Side-chain recognition between a nanobody and a DUF6457 protein

The target is a DUF6457 domain-containing protein from Actinomycetes, and the sequence used may be just one domain of it. Its binding site is mostly helical, formed by the N-terminal region and a second stretch further along the chain, where charged side chains mix with a few nonpolar ones.

Target sequence: MSDEAKKMEIMGKWLDAVADELGLDATQYKANRDELLNLTAKIAHGPSRPGAPMTLFLIGLTSASSGEVSQAVTKIEELIERYEG

Starting nanobody (VHH, 118 residues): QVQLVQSGGGLVQAGGSLRLSCAASVRLSSIYDMGWYRQAPGKQRELVADITVSGTTAYADSGKGRFTISRDNAKNTVYLQMNRLKPEDTAVYYCHAFYYSGGYYKAWGQGTQVTVSS

Predicted starting complex, target first:
């Protein structure tokens, strides 16, 4: 198993524990997992490394569904494209 | 880009069984998670089951105890065995994969209809 695969397994176990602690469905994070991981990298390597987790938190405040999360991700990706820093 | 080709599905009477298959265009060791979502008319697509590269499985409550996901690395294929099928299991079943290729991506199969008659 590759190092990246091990990291995904470790992340999955951690997120299962987090979901259980918060009373959430442990499978919910999988719907947006790819786009949120990609967005995190774009923010961290672009406008702001510490801004990445805070941006994801702001997306969470505005989103009630997987579809709304995806819409917000798109908006932030577009903001990154036009952002001069 | 990972391509997923589904097979299986069809019409079955309640209490019957079906086996869904999903073949990947890459080695399964290159895919982090693989499995199925389903979507019934008027409902949102929901996870049914998936299996990780290490063989760890997850099942939605609706199919737990009746459904079994497995992988065959030699054939680059995952299988969903669905037993004791109920009319509520009627849906289009979509194979999915979560993988890395210069970024994180998911791929979807073409969908297969499962219809369970009473």
């Amino acid at each position: 198993m590759s190092d990246e695969a091990k990291k995904m397994e470790i992340m999955g176990k951690w997120l299962d524990a987090v979901a259980d602690e918060l009373g959430l469905d442990a499978t919910q994070y999988k719907a947006n997992r790819d786009e949120l991981l990609n967005l995190t990298a774009k923010i961290a390597h672009g406008p702001s490394r510490p801004g990445a987790p805070m941006t994801l938190f702001l997306i969470g405040l505005t989103s009630a569904s997987s579809g709304e999360v995806s819409q917000a991700v798109t908006k932030i990706e577009e903001l990154i494209e036009r952002y001069e820093g | 880009q990972v391509q997923l080709v589904q097979s299986g599905g069809g019409l079955v009477q309640a209490g019957g069984s079906l086996r869904l298959s999903c073949a990947a265009s890459v080695r399964l060791s290159s895919i982090y998670d693989m499995g199925w979502y389903r979507q019934a008319p008027g409902k949102q697509r929901e996870l049914v089951a998936d299996i990780t590269v290490s063989g760890t499985t997850a099942y939605a409550d609706s199919g737990k105890g009746r459904f079994t996901i497995s992988r065959d690395n030699a054939k680059n294929t995952v299988y969903l065995q669905m037993n004791r099928l109920k009319p509520e299991d009627t849906a289009v079943y979509y194979c999915h994969a979560f993988y890395y290729s210069g970024g994180y991506y998911k791929a979807w199969g073409q969908g297969t209809q499962v219809t369970v008659s009473s």

None of these binders has been made or assayed; all structures and binding effects are predictions. Numbering is sequential along each chain, and mutations always belong to the binder.

At the start, the binder's CDR1 and CDR2 loops meet the target's N-terminal region and form salt bridges with its Lys30 and Arg33. CDR3 covers target Met8, Arg33, Asp34, Leu37 and Asn38. Each step mutates the working design, the best one found up to that point.

Step 1. Per the model, Tyr100His/Tyr104Trp probably lowers affinity sharply. In CDR3, Tyr100 has no steady contact, whereas Tyr104 rests against target Met8, Asp34, Leu37 and Asn38 and makes a backbone hydrogen bond to the last. The variant cannot be placed reliably on the target. The larger indole may fit poorly, though either mutation could be responsible.

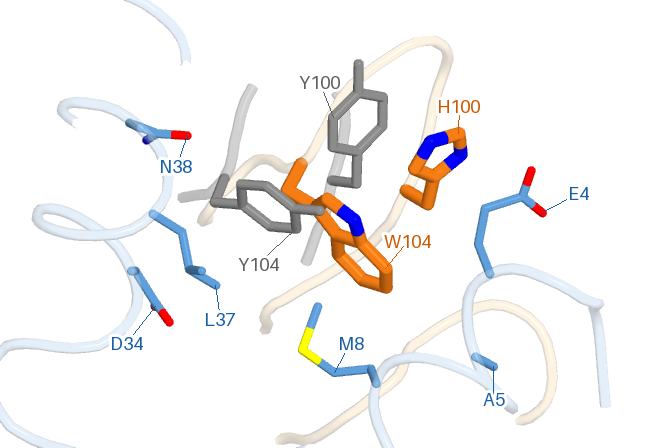
Tyr104Trp and Tyr100His, with old side chains in gray, new ones in orange, and target residues including Met8, Asp34 and Asn38 in blue. Throughout, dashed lines are the polar contacts of just the one model drawn; the text goes by what most predictions agree on, which may be fewer bonds.

Step 2. Versus the working design, the Ser54Glu/Phe98Tyr variant is predicted to be much the weaker binder. Ser54 in CDR2 touches target Met1 and hydrogen-bonds to Glu9, while Phe98 in CDR3 lies against target Met8, Arg33 and Asp34. No dependable complex emerges after mutation. Repulsion between two glutamates is one possible cause, and a poorly accommodated ring hydroxyl is another.

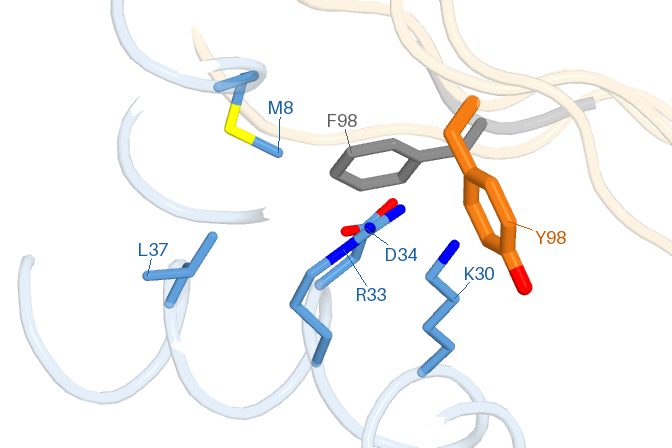
Phe98Tyr beside target Met8, Arg33 and Asp34.

Step 3. The Asp50Ala/Val53Gly variant is modelled as a far weaker binder than the working design. In CDR2, Asp50 forms a salt bridge with target Lys30, and Val53 contacts target Met1. The mutations delete a charge and a nonpolar surface together, leaving the binding geometry uncertain and their separate costs unknown.

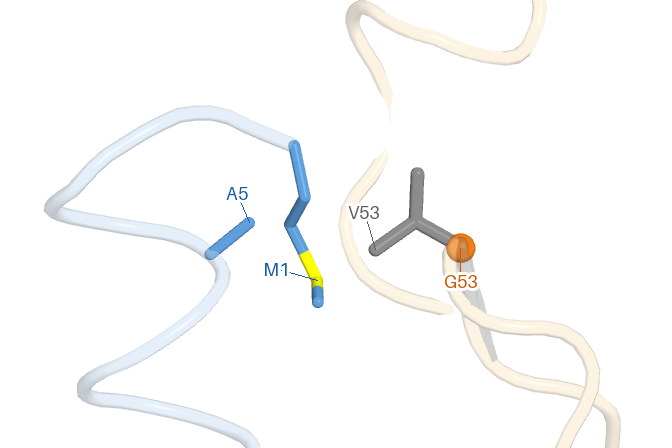
Val53Gly, overlaid on the earlier pose, near target Met1 and Ala5.

Step 4. According to the model, Thr56Tyr/Tyr104Leu probably cuts affinity steeply. Thr56 in CDR2 only grazes target Glu9, so it has little to lose compared with the broadly engaged Tyr104. Loss of that ring is the likelier cause, but the variant yields no trustworthy structure to confirm it.

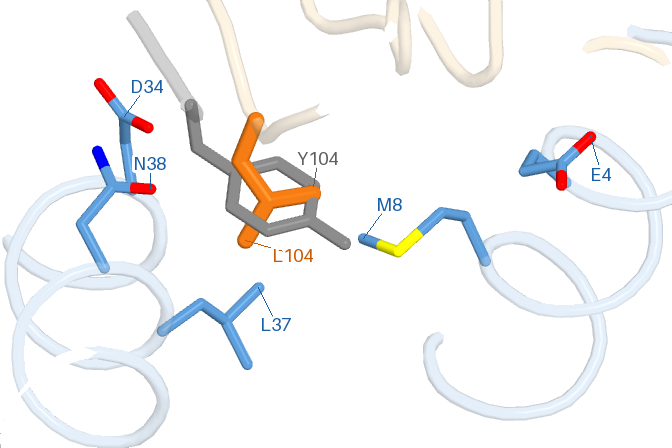
Tyr104Leu among target Met8, Asp34, Leu37 and Asn38.

Step 5. Against the working design, Tyr104Leu alone is expected to give much the weaker binder. Again no convincing pose is found, so this mutation suffices without a change at position 56. Leucine is hydrophobic, but its short, branched shape presumably cannot cover the target surface from Met8 to Asn38 as tyrosine does.

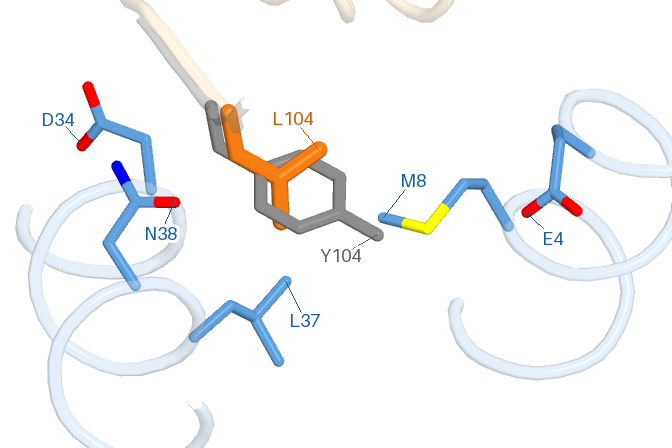
Tyr104Leu with target Glu4, Met8 and Leu37.

Step 6. The Thr56Pro/Tyr104Phe variant is predicted to bind far more weakly than the working design, which remains the starting sequence. Phenylalanine keeps the ring that meets target Met8 and Leu37 but lacks the hydroxyl, while proline restricts the CDR2 backbone. With the new contacts unresolved, either change may be at fault.

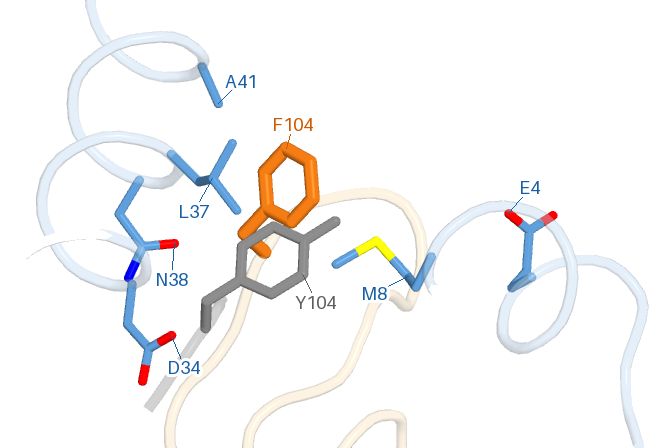
Tyr104Phe near target Glu4, Met8, Leu37 and Asn38.

Step 7. Per the model, Ser54Tyr/Gly103Ala probably boosts affinity greatly, and the variant becomes the working design. Where serine reaches only target Met1 and Glu9, Tyr54 lies along Met1, Ala5, Lys6 and Glu9, trading the hydrogen bond to Glu9 for one to the Lys6 backbone. Binder Tyr32 gains hydrogen bonds to target Glu9 and to the backbone of Met8 and Glu9, though it loses its packing against target Glu4, as binder Thr52 does against Glu9. Ala103 in CDR3, like glycine, merely brushes target Asn38. The contacts suggest that the tyrosine, spanning successive helical turns, supplies the gain, but the two mutations are not separated.

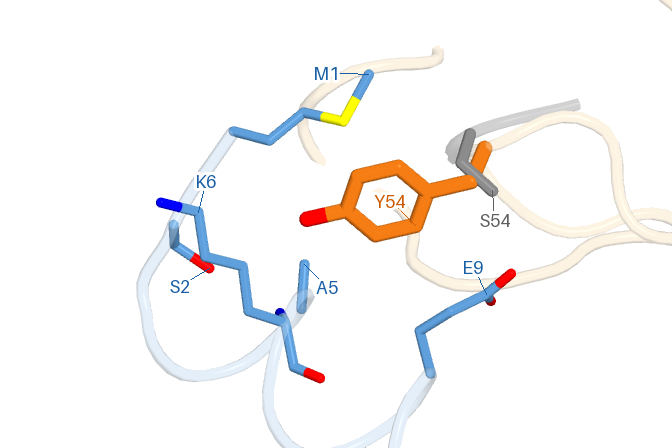
Ser54Tyr alongside target Met1, Ala5, Lys6 and Glu9.

Step 8. Versus the new working design, the Phe98Glu variant is computed to be by far the weaker binder. The ring that contacts target Met8, Arg33 and Asp34 is gone, and no well-defined complex remains. Although glutamate could in principle pair with the arginine, it offers less nonpolar surface and may be repelled by the aspartate.

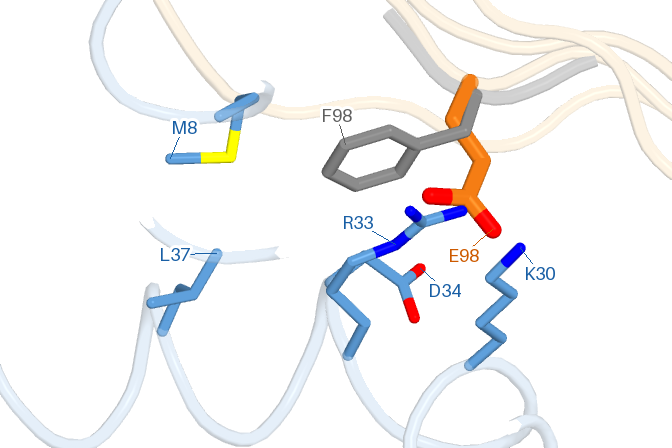
Phe98Glu, overlaid on the earlier pose, with target Met8, Arg33 and Asp34.

Step 9. The Thr56Asn/Tyr104Arg variant is predicted to be a much weaker binder than the working design. In that design, Thr56 hydrogen-bonds to target Glu9, and Tyr104 has added packing and a hydrogen bond with target Glu4. The replacements cannot be positioned with confidence. Nearby acids might seem to invite arginine, but its flexible chain may substitute poorly for a ring; the asparagine could also contribute.

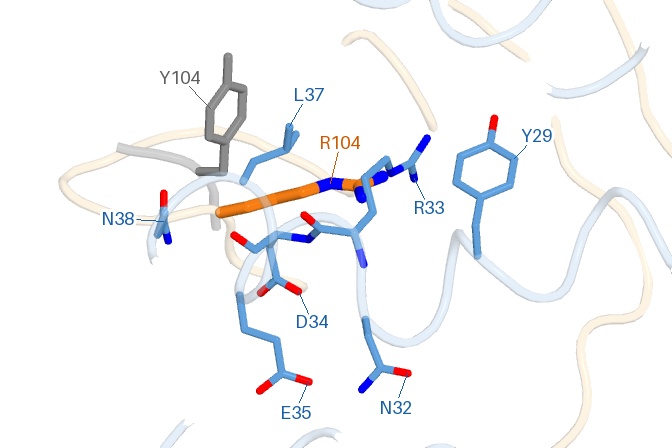
Tyr104Arg, overlaid on the earlier pose, near target Asp34, Leu37 and Asn38.

Step 10. By the model's estimate, Tyr32Trp/Tyr54Met probably lowers affinity substantially. Tyr32 in CDR1 and Tyr54 both press against the target's first helix and hydrogen-bond to its backbone. Neither replacement has a hydroxyl, and both differ from tyrosine in shape, which may explain why the variant has no settled binding mode.

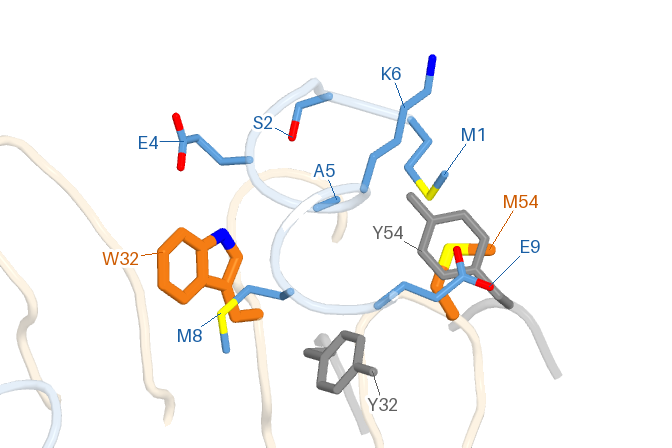
Tyr32Trp and Tyr54Met with target Ala5, Lys6, Met8 and Glu9.

Step 11. Beside the working design, the Tyr54Asn/Phe98Leu variant is expected to be much the weaker binder. Asn54 hydrogen-bonds to target Glu9 but gives up all the tyrosine's packing and its backbone bond, and binder Thr52 loses its own bond to Glu9. Leu98 still meets target Arg33 and Asp34 but no longer Met8. Both smaller residues cover less surface, a plausible source of the loss.

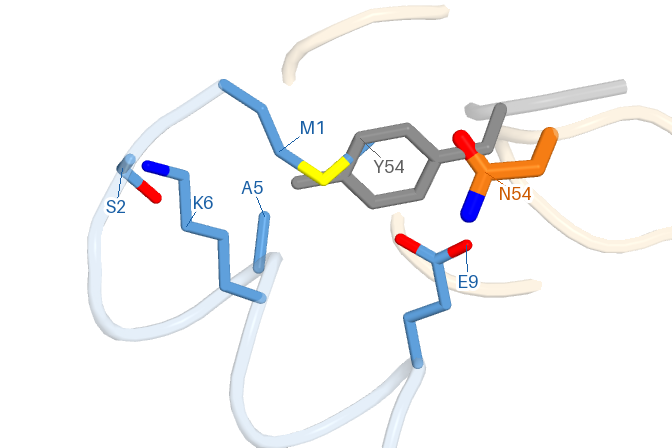
Tyr54Asn beside target Met1, Lys6 and Glu9.

Step 12. The Thr56Arg variant is predicted to be a stronger binder than the working design, and it is carried forward. Threonine offers a hydrogen bond to target Glu9; arginine forms salt bridges with both Glu9 and Asp16 and lies against Lys13. Its length and positive charge appear to suit two acids spaced along one face of the helix.

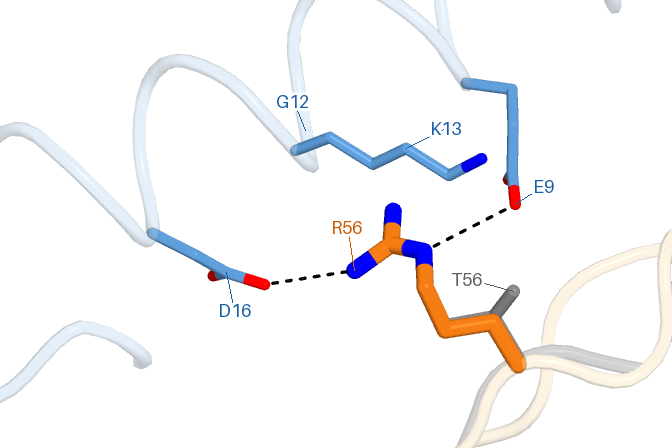
Thr56Arg with target Glu9, Gly12, Lys13 and Asp16.

Step 13. Per the model, Tyr54Ser/Ala103Gly probably reduces affinity greatly. This reverses step 7 with Arg56 in place. Ser54 returns to target Met1 and Glu9 only, and binder Tyr32 loses its hydrogen bonds to target Met8 and Glu9, while position 103 stays marginal. The Tyr54/Ala103 pair thus seems to help partly by supporting another loop's contacts.

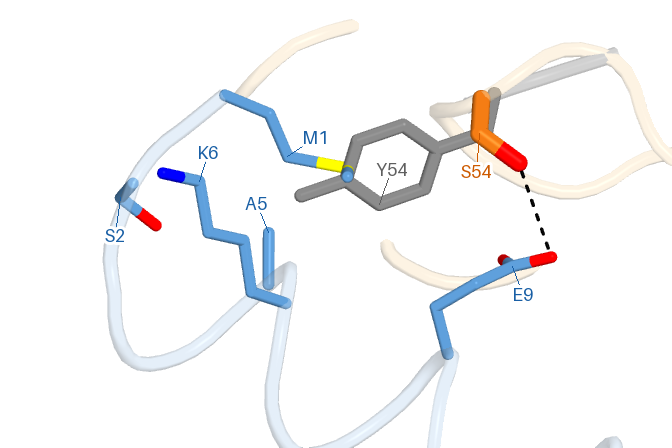
Tyr54Ser near target Met1, Ala5, Lys6 and Glu9.

Step 14. Versus the working design, the Asp33Glu variant is modelled as about an equally good binder, and it is not adopted. Asp33 in CDR1 pairs with target Arg33, and the longer glutamate reaches target Lys30 as well. The extra salt bridge brings no evident benefit, perhaps because binder Asp50 already engages that lysine.

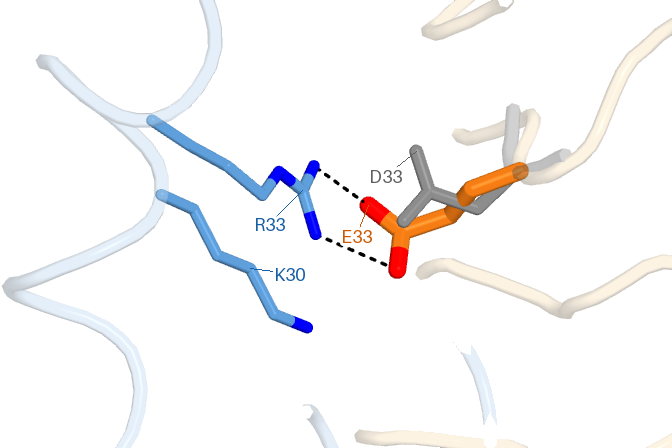
Asp33Glu with target Lys30 and Arg33.

Step 15. The Tyr54Ser/Lys106Ser variant is computed to bind far more weakly than the working design. Ser54 makes only a hydrogen bond to target Glu9, and binder Tyr32 and Thr52 lose theirs to that residue. In CDR3, Lys106 packs and forms a salt bridge with target Asp34 and bonds to the Ala31 backbone; serine manages just a hydrogen bond to Asp34. Binder His96 and Leu47 gain contacts with target Asp34 and Lys30, respectively, but binder Asp61 approaches the like-charged target Asp25. Either mutation could account for the decline.

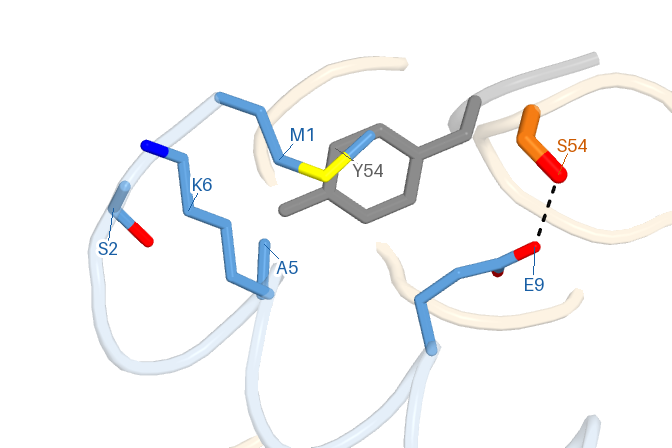
Tyr54Ser alongside target Ala5, Lys6 and Glu9.

Step 16. According to the model, Tyr32Glu probably lowers affinity by a wide margin. Glutamate still touches target Ala5 and Met8 but loses the contact with Glu9 and all the tyrosine's hydrogen bonds. Binder Tyr54 also loses its bond to the target Lys6 backbone, again suggesting that the two tyrosines support each other.

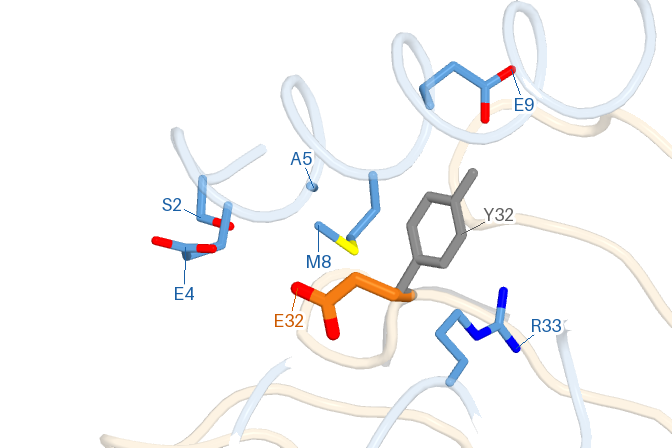
Tyr32Glu among target Ala5, Met8 and Glu9.

Step 17. Compared with the working design, the Tyr105Leu variant is predicted to bind about equally well, and tyrosine is retained. Either residue at this CDR3 position only skims target Asp34. The exchange that is so costly at position 104 seems tolerated here because there is little contact to lose.

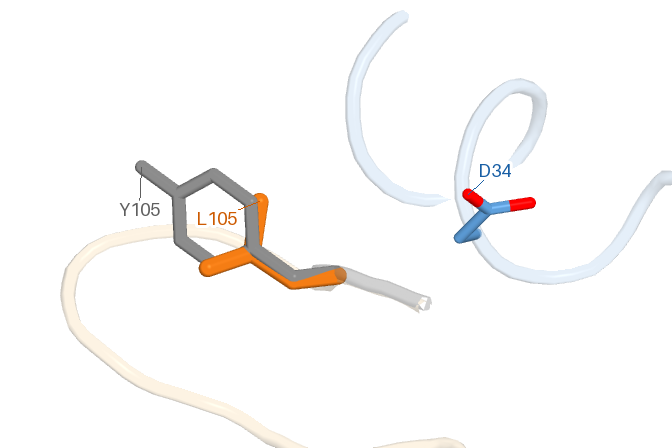
Tyr105Leu near target Asp34.

Step 18. The Thr52Asn/Tyr54Leu variant is expected to be a far weaker binder than the working design. Thr52 in CDR2 hydrogen-bonds to target Glu9, and Tyr54 to the target Lys6 backbone. A leucine side chain cannot make such a bond, and asparagine may misplace its own, but the modelled complex is too uncertain to tell.

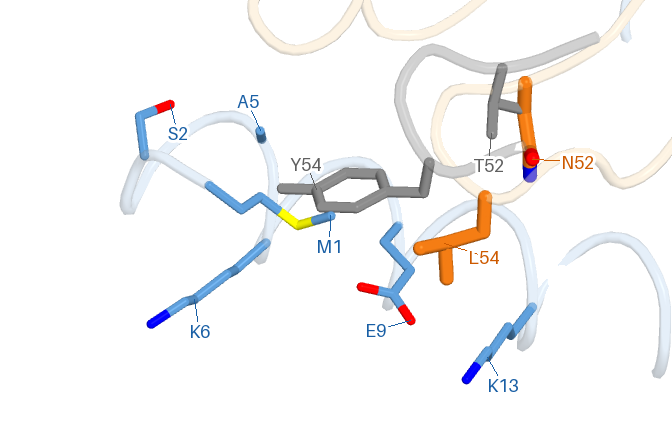
Tyr54Leu and Thr52Asn with target Met1, Lys6 and Glu9.

The best design overall is that of step 12. It carries Ser54Tyr/Thr56Arg/Gly103Ala, has a confidently modelled interface, and is predicted to bind far better than the start.

Final sequence: QVQLVQSGGGLVQAGGSLRLSCAASVRLSSIYDMGWYRQAPGKQRELVADITVYGRTAYADSGKGRFTISRDNAKNTVYLQMNRLKPEDTAVYYCHAFYYSGAYYKAWGQGTQVTVSS

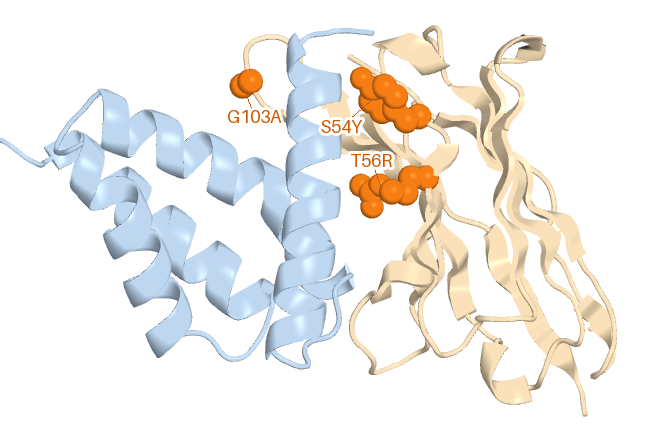
The final complex, with the target in pale blue, the binder in pale orange and the side chains that differ from the start as orange spheres.

Against this target, the predictions favor an aromatic core with complementary charges around it. Binder Tyr32 and Tyr54 combine packing with hydrogen bonds along the target's first helix, although Tyr54 is never varied alone and is best kept with Ala103. Binder Phe98 and Tyr104 span from target Met8 to the helix bearing Asp34. Binder Thr52 bonds to target Glu9, while binder Leu47, Val53 and Tyr100 rest on target Thr27, Met1 and Glu4, respectively.

Among charges, the predictions favor arginine at binder position 56 for target Glu9 and Asp16, and either acid at position 33 for target Arg33. Evidence from paired mutations also supports keeping binder Asp50 opposite target Lys30 and binder Lys106 opposite target Asp34. Peripheral position 105 accepts leucine. The changes most clearly to avoid replace a central ring with an acidic or smaller aliphatic side chain: glutamate at binder position 32 or 98, or leucine at 104.